Scientist: A tyrosine sits on a helix of our target, with an arginine one turn away, and a nanobody is modelled against both. The target is a DUF177 domain-containing protein from the Terrabacteria group, possibly just one domain of it.

The target sequence is MKIDLRKLYSLASVDVDGVITFPEERLKSAGIIRLEDVNVHGKAIINYEDEIELDLDLSGKMYLPCAISLEEVEVPFATKIEEIIGENNINNNFYLDLSDILWENIVLEIPIKVVKEGVQLETSSGKGWSVEEN

The starting nanobody is QVQLQESGGGLVQAGGSLRLSCAVSGIIFSLAYFYWYRQAPGKQRELVAIITRKSLELYADSAKGRFTISRDNTKNTVYLQMDNLKPEDTAVYYCNAVLRGRNYWGQGTQVTVSS

A model of the two together, with the target as the first chain:
């Protein structure tokens, strides 16, 4: 997903909207089985310091292995990205590529572990210790 | 009131160099972004380079390594240094100033590169 720097410098603000995908090797190394419906919505603006401010809503679904059964568990996520990009981080192109920033924020949404609904109910016999709720 | 005047174009042999100038008046120069565009006969106008308020330089792939955009805030002038010129660089070159969403254009200067 790319921001048009010609428009951004001209208009001081541009909308960021779209669906994004990531290479399979990134998903595999992060322990994600697959990603679906990864949507980005928001704005990029130029501030007083001539920096690019991102104000983005990021949402989607990640599919992770159940900690007990290894079956697929759907984990919806939604987060807000508020970041500032200095001019020294622009790669001398007419576009700013957001792929790495978006990926880093997805990685932050990965829960420590997940348990598929129902599996915990049949194996639980004691107190409700937090395996299910984490 | 706003004026952009390009100069420095002309005829040059392939492999040669030219320096284009864009003299700017009627706006606050230090707050503007500047663009160089070019238009060859029968072609769409294309963006060649951008210079930001803090002098970050952005280039088209066709210009990288051969062209250098610069600005002098004390002379209210934008430059395009063009080195190792090729016949495909033949075009009218336009200076464009952008301030608060408003675009200002010069009249253009002809660059002709002979083989």
């Amino acid at each position: 997903m790319k921001i048009d720097l010609r428009k951004l410098y001209s208009l001081a603000s541009v909308d960021v909207d779209g669906v994004i995908t990531f290479p399979e090797e990134r998903l595999k190394s992060a322990g994600i089985i697959r990603l679906e419906d990864v949507n980005v919505h928001g704005k990029a603006i130029i501030n007083y310091e001539d920096e690019i401010e991102l104000d983005l809503d990021l949402s989607g679904k990640m599919y992770l292995p159940c900690a007990i059964s290894l079956e697929e568990v759907e984990v919806p996520f939604a987060t807000k990205i508020e970041e500032i990009i200095g001019e020294n981080n622009i790669n001398n192109n007419f576009y700013l590529d957001l792929s790495d920033i978006l990926w880093e924020n997805i990685v932050l949404e990965i829960p420590i572990k997940v348990v598929k609904e129902g599996v915990q109910l049949e194996t639980s016999s004691g107190k409700g210790w937090s395996v299910e709720e984490n | 009131q706003v004026q952009l005047q390009e100069s420095g174009g002309g005829l040059v042999q392939a492999g040669g160099s030219l320096r284009l100038s864009c003299a700017v008046s009627g706006i606050i120069f230090s707050l503007a972004y500047f663009y160089w565009y070019r238009q060859a006969p029968g072609k769409q106008r294309e963006l060649v380079a951008i210079i930001t308020r803090k002098s970050l330089e952005l280039y088209a792939d066709s210009a990288k390594g051969r062209f250098t955009i610069s600005r002098d805030n004390t002379k209210n002038t934008v430059y395009l240094q063009m080195d190792n010129l090729k016949p495909e660089d033949t075009a009218v070159y336009y200076c464009n100033a952008v301030l608060r969403g408003r675009n200002y254009w010069g009249q253009g200067t002809q660059v002709t590169v002979s083989s």

Colleague: Those are the target's Tyr9 and Arg6. Its site also includes Ser10 on that helix, acidic Glu49 and Asp50, and loop residues from Glu87 to Phe94. Numbering is sequential along each chain, with no antibody scheme. Nothing here has been assayed; every structure and binding effect is a model's prediction.

Scientist: The binder's Tyr33, in CDR1, rests on target Tyr9 and hydrogen-bonds to Asp50, while Glu57, in CDR2, grazes target Asn92. Does p.Tyr33Phe/p.Glu57Pro sacrifice binding strength?

Colleague: No, predicted strength improves, and this variant becomes the running best. Phe33 lies against Tyr9 and Asp50, and the binder's Thr52 now hydrogen-bonds to Asp50 instead of Glu87. Pro57 makes no lasting contact but might stiffen its loop. Neither substitution can take the credit alone.

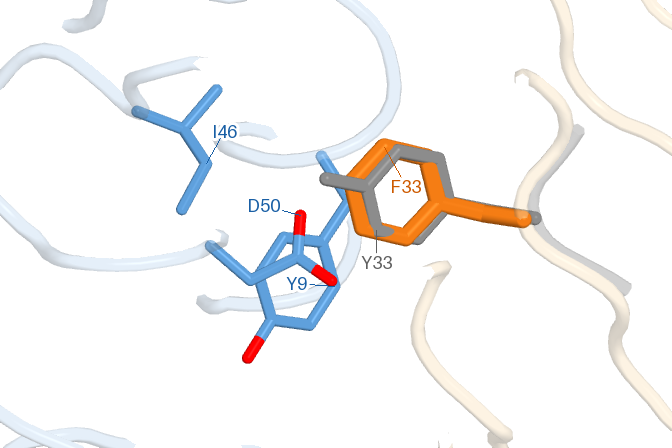
Position 33 in p.Tyr33Phe, with the old side chain gray, the new one orange and target Tyr9, Ile46 and Asp50 blue. Each close-up shows one of several predicted models, with close polar atoms joined by dashes; only those that persist from model to model count as bonds in the text.

Scientist: The binder's Tyr35, in CDR1, leans on target Arg6 and hydrogen-bonds to its backbone. Determine whether binding rises after p.Tyr35Arg.

Colleague: No, predicted binding falls steeply, and no reliable complex emerges. The substitution probably suffers both from losing the ring and from putting a positive charge beside Arg6.

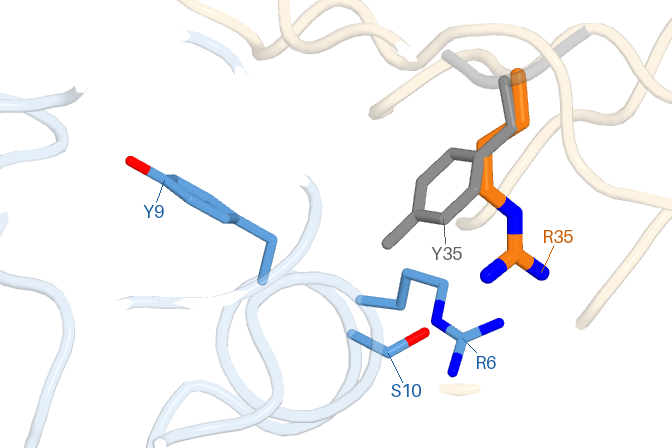
The p.Tyr35Arg substitution beside target Arg6, Tyr9 and Ser10.

Scientist: The binder's Ile50, in CDR2, touches target Arg6, Tyr9 and Phe94. Does the p.Ile50Trp variant hold on to the target more tightly?

Colleague: Seemingly not; its predicted grip loosens drastically, with no trustworthy pose. A residue already meeting all three may have no room to grow into an indole ring.

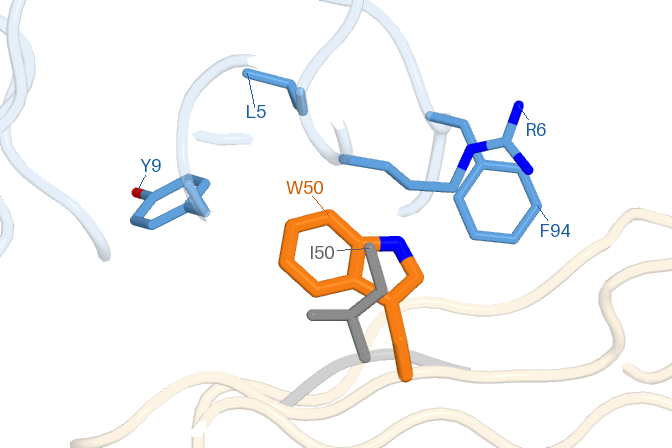
The p.Ile50Trp substitution among target Leu5, Arg6, Tyr9 and Phe94.

Scientist: The binder's Phe33 lies against target Tyr9 and Asp50. Its Arg53, in CDR2, forms a salt bridge with Asp50 and hydrogen-bonds to the backbone of target Asn47. What is your verdict on p.Phe33Asp/p.Arg53Lys: a help, a hindrance, or neither?

Colleague: A severe hindrance to predicted binding, leaving the placement uncertain. Asp33 could repel Asp50, and lysine keeps the charge of arginine but offers fewer hydrogen bonds. Either could be responsible.

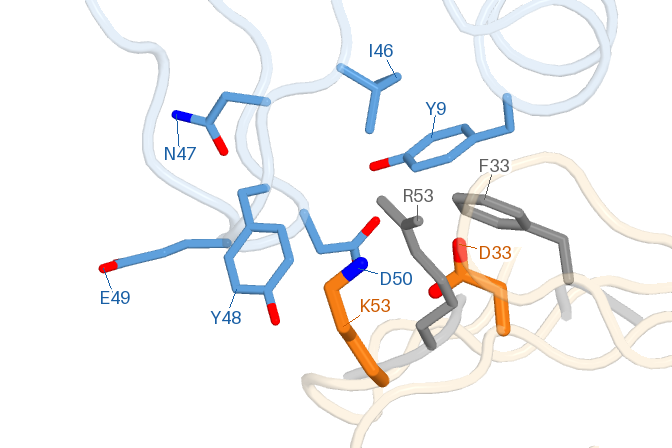
The p.Phe33Asp/p.Arg53Lys substitutions near target Tyr9, Asn47, Glu49 and Asp50.

Scientist: The binder's Leu58, in CDR2, nestles against target Tyr9, Ile90 and Phe94. Gly101, in CDR3, shares a backbone hydrogen bond with target Ser10. Does p.Leu58Phe/p.Gly101Phe improve complementarity at the interface?

Colleague: No, modelled binding worsens greatly, and no pose is dependable. A ring might crowd position 58, or the CDR3 turn might need the backbone freedom of glycine.

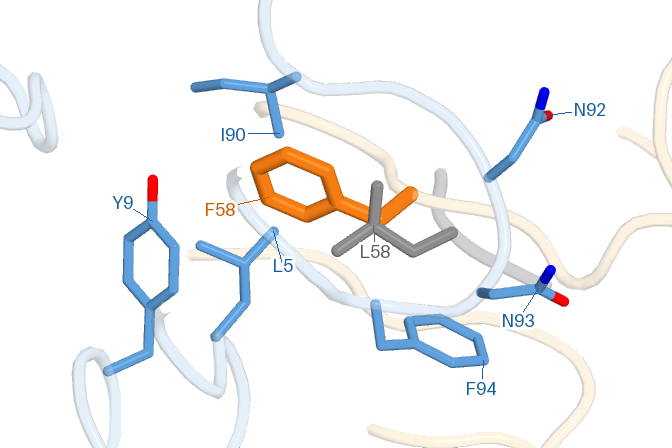
The p.Leu58Phe substitution near target Tyr9, Ile90 and Phe94.

Scientist: Take the binder's Phe33, on target Tyr9 and Asp50, and Leu58, on Tyr9, Ile90 and Phe94. I'd welcome your opinion on whether p.Phe33Tyr/p.Leu58Lys pushes affinity up or down.

Colleague: Far down, the prediction says, with no convincing complex. The starting design docks with Tyr33, so I suspect the lysine, which brings a charge to a largely nonpolar patch.

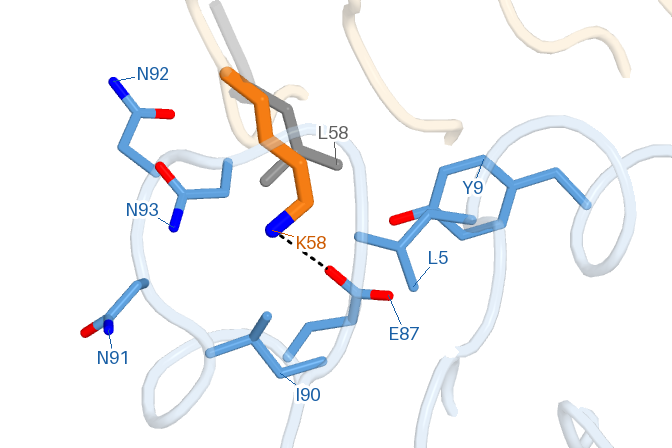
The p.Leu58Lys substitution near target Tyr9, Glu87 and Ile90.

Scientist: The binder's Tyr35 holds target Arg6, and Leu58 sits against that same nonpolar patch. Does p.Tyr35Gln/p.Leu58Met sacrifice binding strength?

Colleague: Yes, a great deal of predicted strength is lost, along with any reliable pose. Glutamine can hydrogen-bond but lacks tyrosine's reach and flat face. Methionine looks the milder substitution, though this pair cannot establish that.

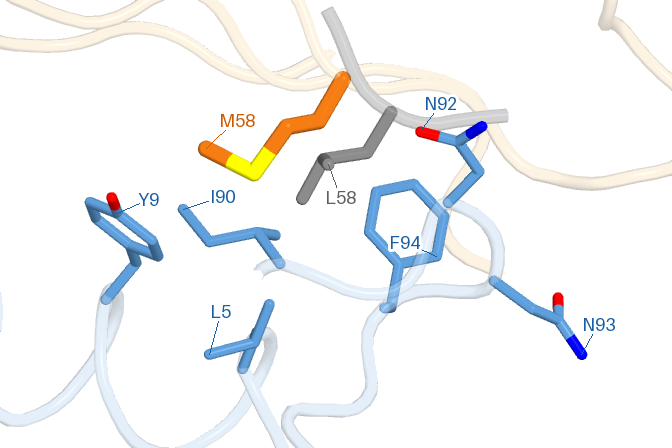
The p.Leu58Met substitution near target Leu5, Tyr9, Ile90 and Phe94.

Scientist: The binder's Phe33 meets target Tyr9 and Asp50, while Arg100, in CDR3, has no persistent contact. Determine whether binding rises after p.Phe33Tyr/p.Arg100Thr.

Colleague: No, predicted binding stays about flat, so the running best stands. Tyr33 regains its hydrogen bond to Asp50, the binder's Thr52 switches back to target Glu87, and Thr100 stays off the target. Asp50 seems to accept either partner, which suggests that the ring at 33 matters more than the hydroxyl.

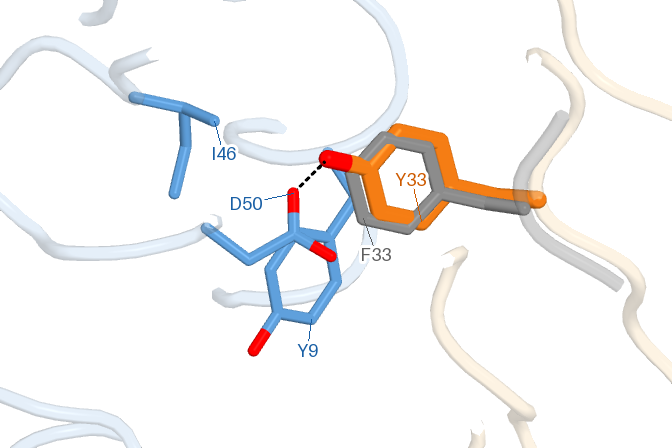
The p.Phe33Tyr substitution beside target Tyr9, Ile46 and Asp50.

Scientist: Back to the binder's Ile50, which touches target Arg6, Tyr9 and Phe94. Does the p.Ile50Val variant hold on more tightly?

Colleague: Seemingly not; its computed grip is far looser. Val50 still reaches Tyr9 and Phe94 but misses Arg6, and the binder's Tyr35 loses Arg6 too. With both a larger and a smaller residue faring badly, I infer a close fit in which a single carbon matters.

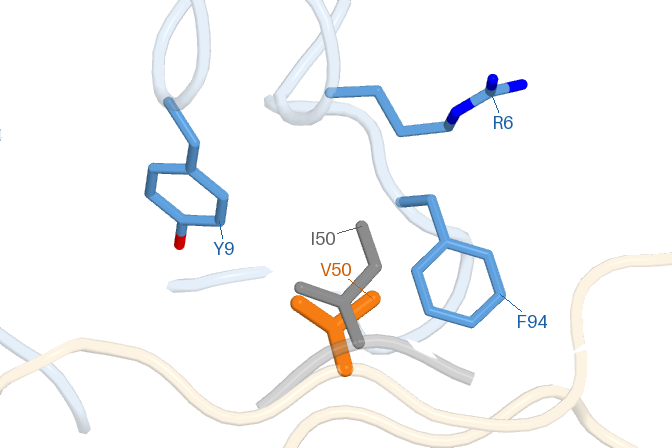
The p.Ile50Val substitution near target Arg6, Tyr9 and Phe94.

Scientist: The binder's Ala32, in CDR1, has no regular contact with the target. Is p.Ala32Leu a help, a hindrance, or neither?

Colleague: A help to predicted binding, and it joins the running best. Leu32 also stays off the target, but new hydrogen bonds appear from binder Tyr35 to the Ser10 backbone, Thr52 to Glu87, and framework Lys64 to the Asn92 backbone. Leucine may brace the loop, although its own contacts don't explain the gain.

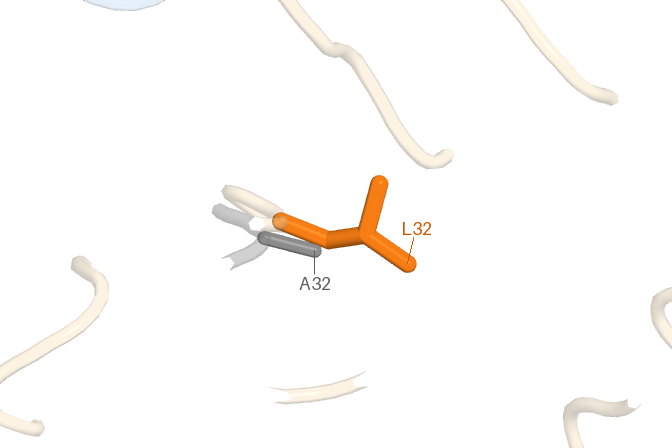
The p.Ala32Leu substitution, with no target residue near enough to draw.

Scientist: The binder's Phe33 rests on target Tyr9 and Asp50, and Gly101 bonds to the backbone of Ser10. Does p.Phe33Leu/p.Gly101Asn improve complementarity?

Colleague: No, predicted binding worsens sharply. Leu33 keeps Tyr9 but loses Asp50, and Asn101 gives up the Ser10 bond, merely brushing target Leu11. The binder's Arg53 also lets go of Asn47. Each substitution removes a contact, so both may contribute.

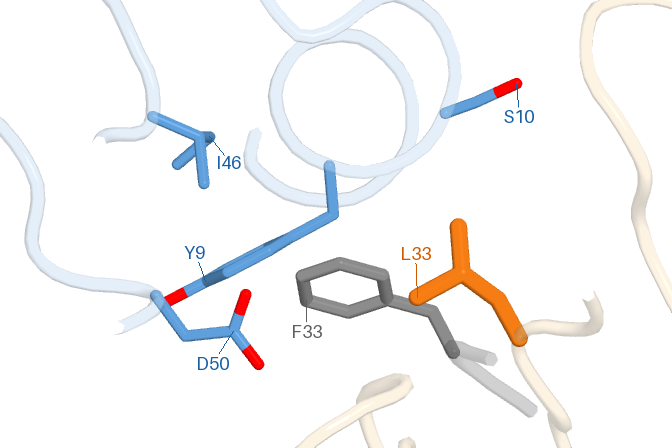
The p.Phe33Leu substitution near target Tyr9, Ser10 and Asp50.

Scientist: The binder's Val98, in CDR3, sits against target Ser10. Does p.Val98Asn push affinity up or down, in your opinion?

Colleague: Down, according to the model. Asn98 keeps the contact and adds a hydrogen bond to Ser10, but the binder's Tyr35 loses its bonds to the Arg6 and Ser10 backbones, and Ile50 leaves Arg6. The new bond apparently costs more in fit along the helix than it returns.

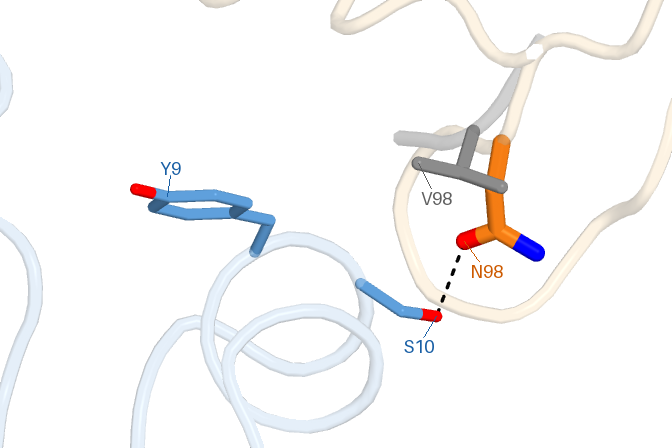
The p.Val98Asn substitution beside target Tyr9 and Ser10.

Scientist: The binder's Asn103, in CDR3, only skims target Ser10. Does p.Asn103Gly sacrifice binding strength?

Colleague: No, predicted strength is roughly preserved, and the running best keeps Asn103. Glycine drops that faint contact, which was presumably worth little.

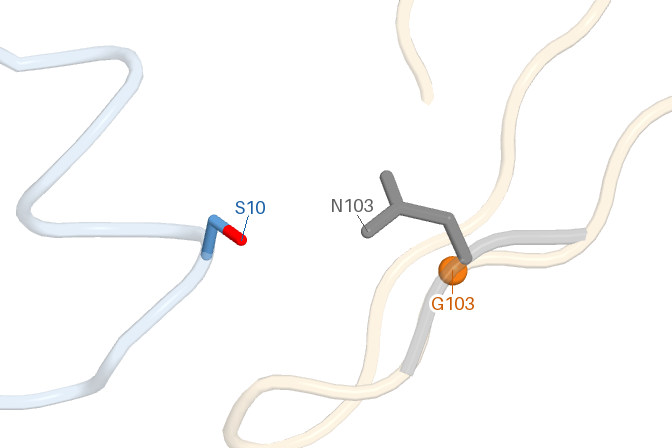
The p.Asn103Gly substitution near target Ser10.

Scientist: In the running best, Tyr35 lies on target Arg6 and bonds to the Arg6 and Ser10 backbones, while Leu58 touches target Leu5, Tyr9, Asn92 and Phe94. Determine whether binding rises after p.Tyr35Ser/p.Leu58Val.

Colleague: No, it falls a long way in the prediction. Ser35 hardly reaches Arg6, and Val58 retains only Phe94. Both side chains seem too short for their gaps, though I can't divide the loss between them.

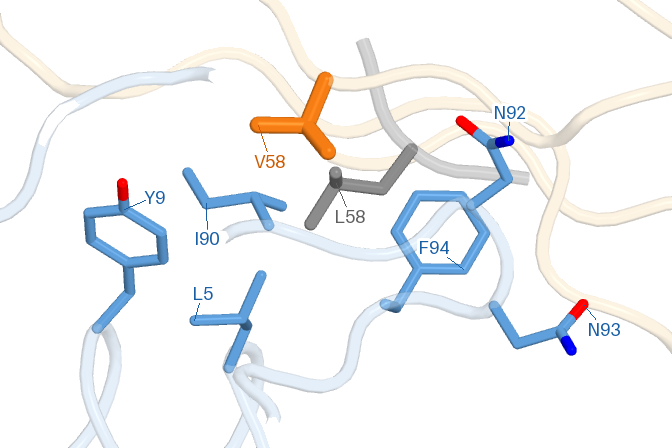
The p.Leu58Val substitution near target Leu5, Tyr9, Asn92 and Phe94.

Scientist: Now the binder's Leu58 alone, against target Leu5, Tyr9, Asn92 and Phe94. Does the p.Leu58Arg variant hold on more tightly?

Colleague: Seemingly not; its modelled grip loosens. Arg58 stretches along Leu5, Ile90, Asn92, Asn93 and Phe94 but leaves Tyr9, and the binder's Leu56 loses Ile90. The arginine forms no salt bridge, so its wider reach probably fails to pay for a charge on this patch.

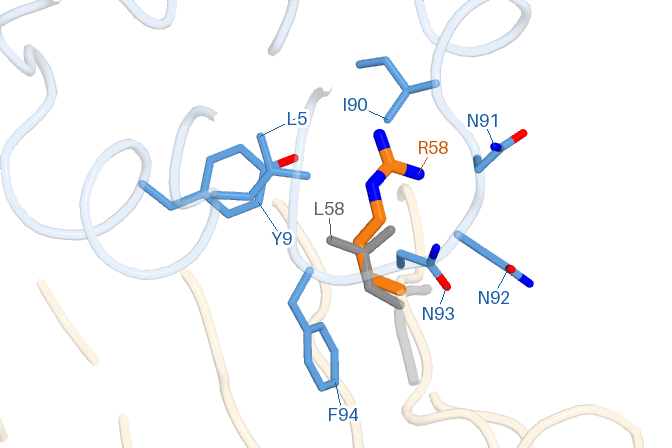
The p.Leu58Arg substitution near target Leu5, Ile90, Asn92 and Phe94.

Scientist: The binder's Ile28, in CDR1, makes no sustained contact, and Leu56, in CDR2, lies on target Glu87 and Ile90. What is your verdict on p.Ile28Thr/p.Leu56Phe: help, hindrance, or neither?

Colleague: A help to predicted binding, and both substitutions enter the running best. Phe56 covers the same target residues, and Thr28 stays clear. The binder's framework Asp61 gains a hydrogen bond to target Asn93, while Thr52 loses its bond to Glu87. The broader ring may cover Ile90 better, but an indirect effect of Thr28 is also possible.

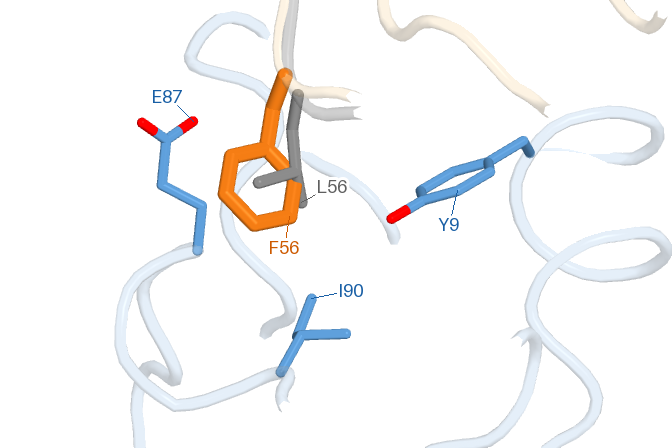
The p.Leu56Phe substitution beside target Tyr9, Glu87 and Ile90.

Scientist: The binder's Phe33 and CDR2 residue Thr52 both touch target Tyr9 and Asp50, with Thr52 hydrogen-bonding to Asp50. Does p.Phe33Ile/p.Thr52His improve complementarity?

Colleague: No, computed binding is much worse, and the model settles on no credible pose. Isoleucine removes the flat ring while histidine adds bulk next to it, and either could spoil this shared corner.

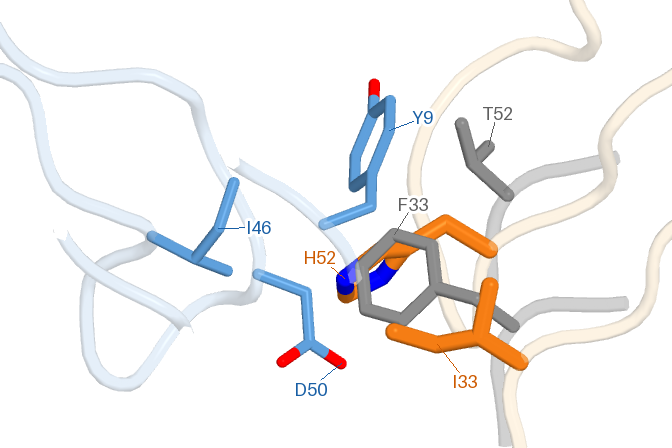
The p.Phe33Ile/p.Thr52His substitutions near target Tyr9, Ile46 and Asp50.

Scientist: The binder's Tyr35 now lies on target Arg6 and bonds to its backbone. I'd welcome your opinion on whether p.Tyr35Trp pushes affinity up or down.

Colleague: Predicted affinity goes down. Trp35 touches Arg6 and Tyr9 but lacks the backbone bond. The binder's Ile50 loses Arg6, and Asp61 and Lys64 lose their bonds to target Asn93. Together with the arginine, glutamine and serine variants, this suggests the position needs both a ring and a well-placed hydroxyl.

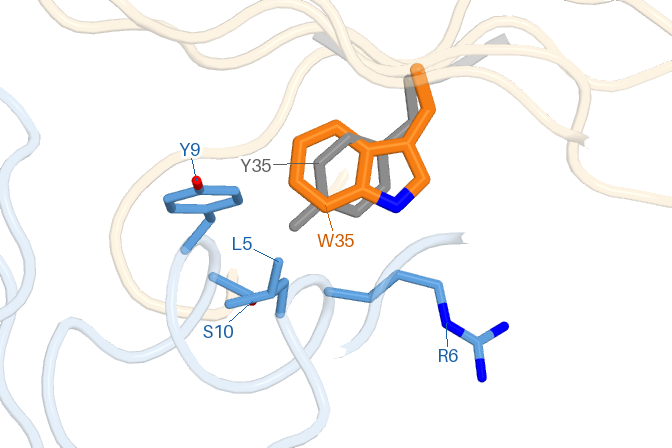
The p.Tyr35Trp substitution near target Arg6, Tyr9 and Ser10.

Scientist: Which design is best overall?

Colleague: The one carrying p.Ile28Thr/p.Ala32Leu/p.Tyr33Phe/p.Leu56Phe/p.Glu57Pro. It is predicted to bind far better than the starting nanobody, and its interface is modelled with confidence.

Its sequence is QVQLQESGGGLVQAGGSLRLSCAVSGITFSLLFFYWYRQAPGKQRELVAIITRKSFPLYADSAKGRFTISRDNTKNTVYLQMDNLKPEDTAVYYCNAVLRGRNYWGQGTQVTVSS

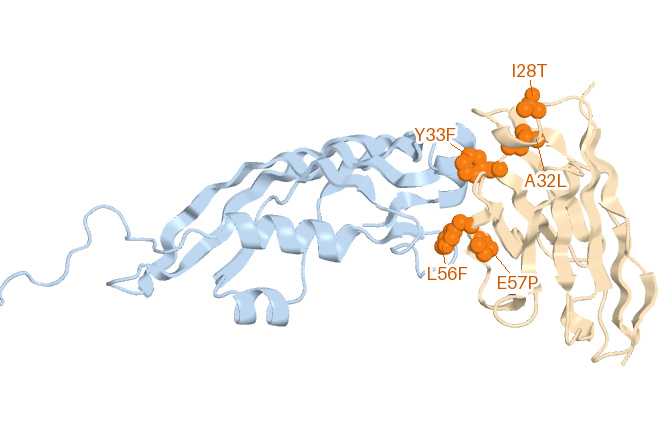
The whole final complex, with the target pale blue, the binder pale orange and side chains that differ from the start as orange spheres.

Scientist: So what does this target want from a binder?

Colleague: The predictions favor a close, mostly nonpolar fit around target Arg6, Tyr9 and Phe94. On the binder, that means Tyr35 to reach the Arg6 backbone, Ile50 to touch all three, and Leu58 against Tyr9 and Phe94, with framework Leu47 and Ala60 also meeting Phe94. Position 33 appears to want phenylalanine or tyrosine, and position 98 prefers valine to asparagine.

Polar contacts surround that core in the best design. Binder Thr52, Arg53 and Lys54 engage target Asp50, Asp61 and Lys64 bond to Asn93, and the backbones of Arg100 and Gly101 hold Ser10. The evidence on replacing residues 33, 52, 53 and 101 comes only from paired substitutions, so it is less certain.

The predictions argue against resizing Ile50, replacing Tyr35, putting positive charge at 58, or gaining a hydrogen bond at the expense of the helix fit. They favor exploring the margins, with leucine at 32, just off the interface, and perhaps an aromatic ring at 56 over target Glu87 and Ile90.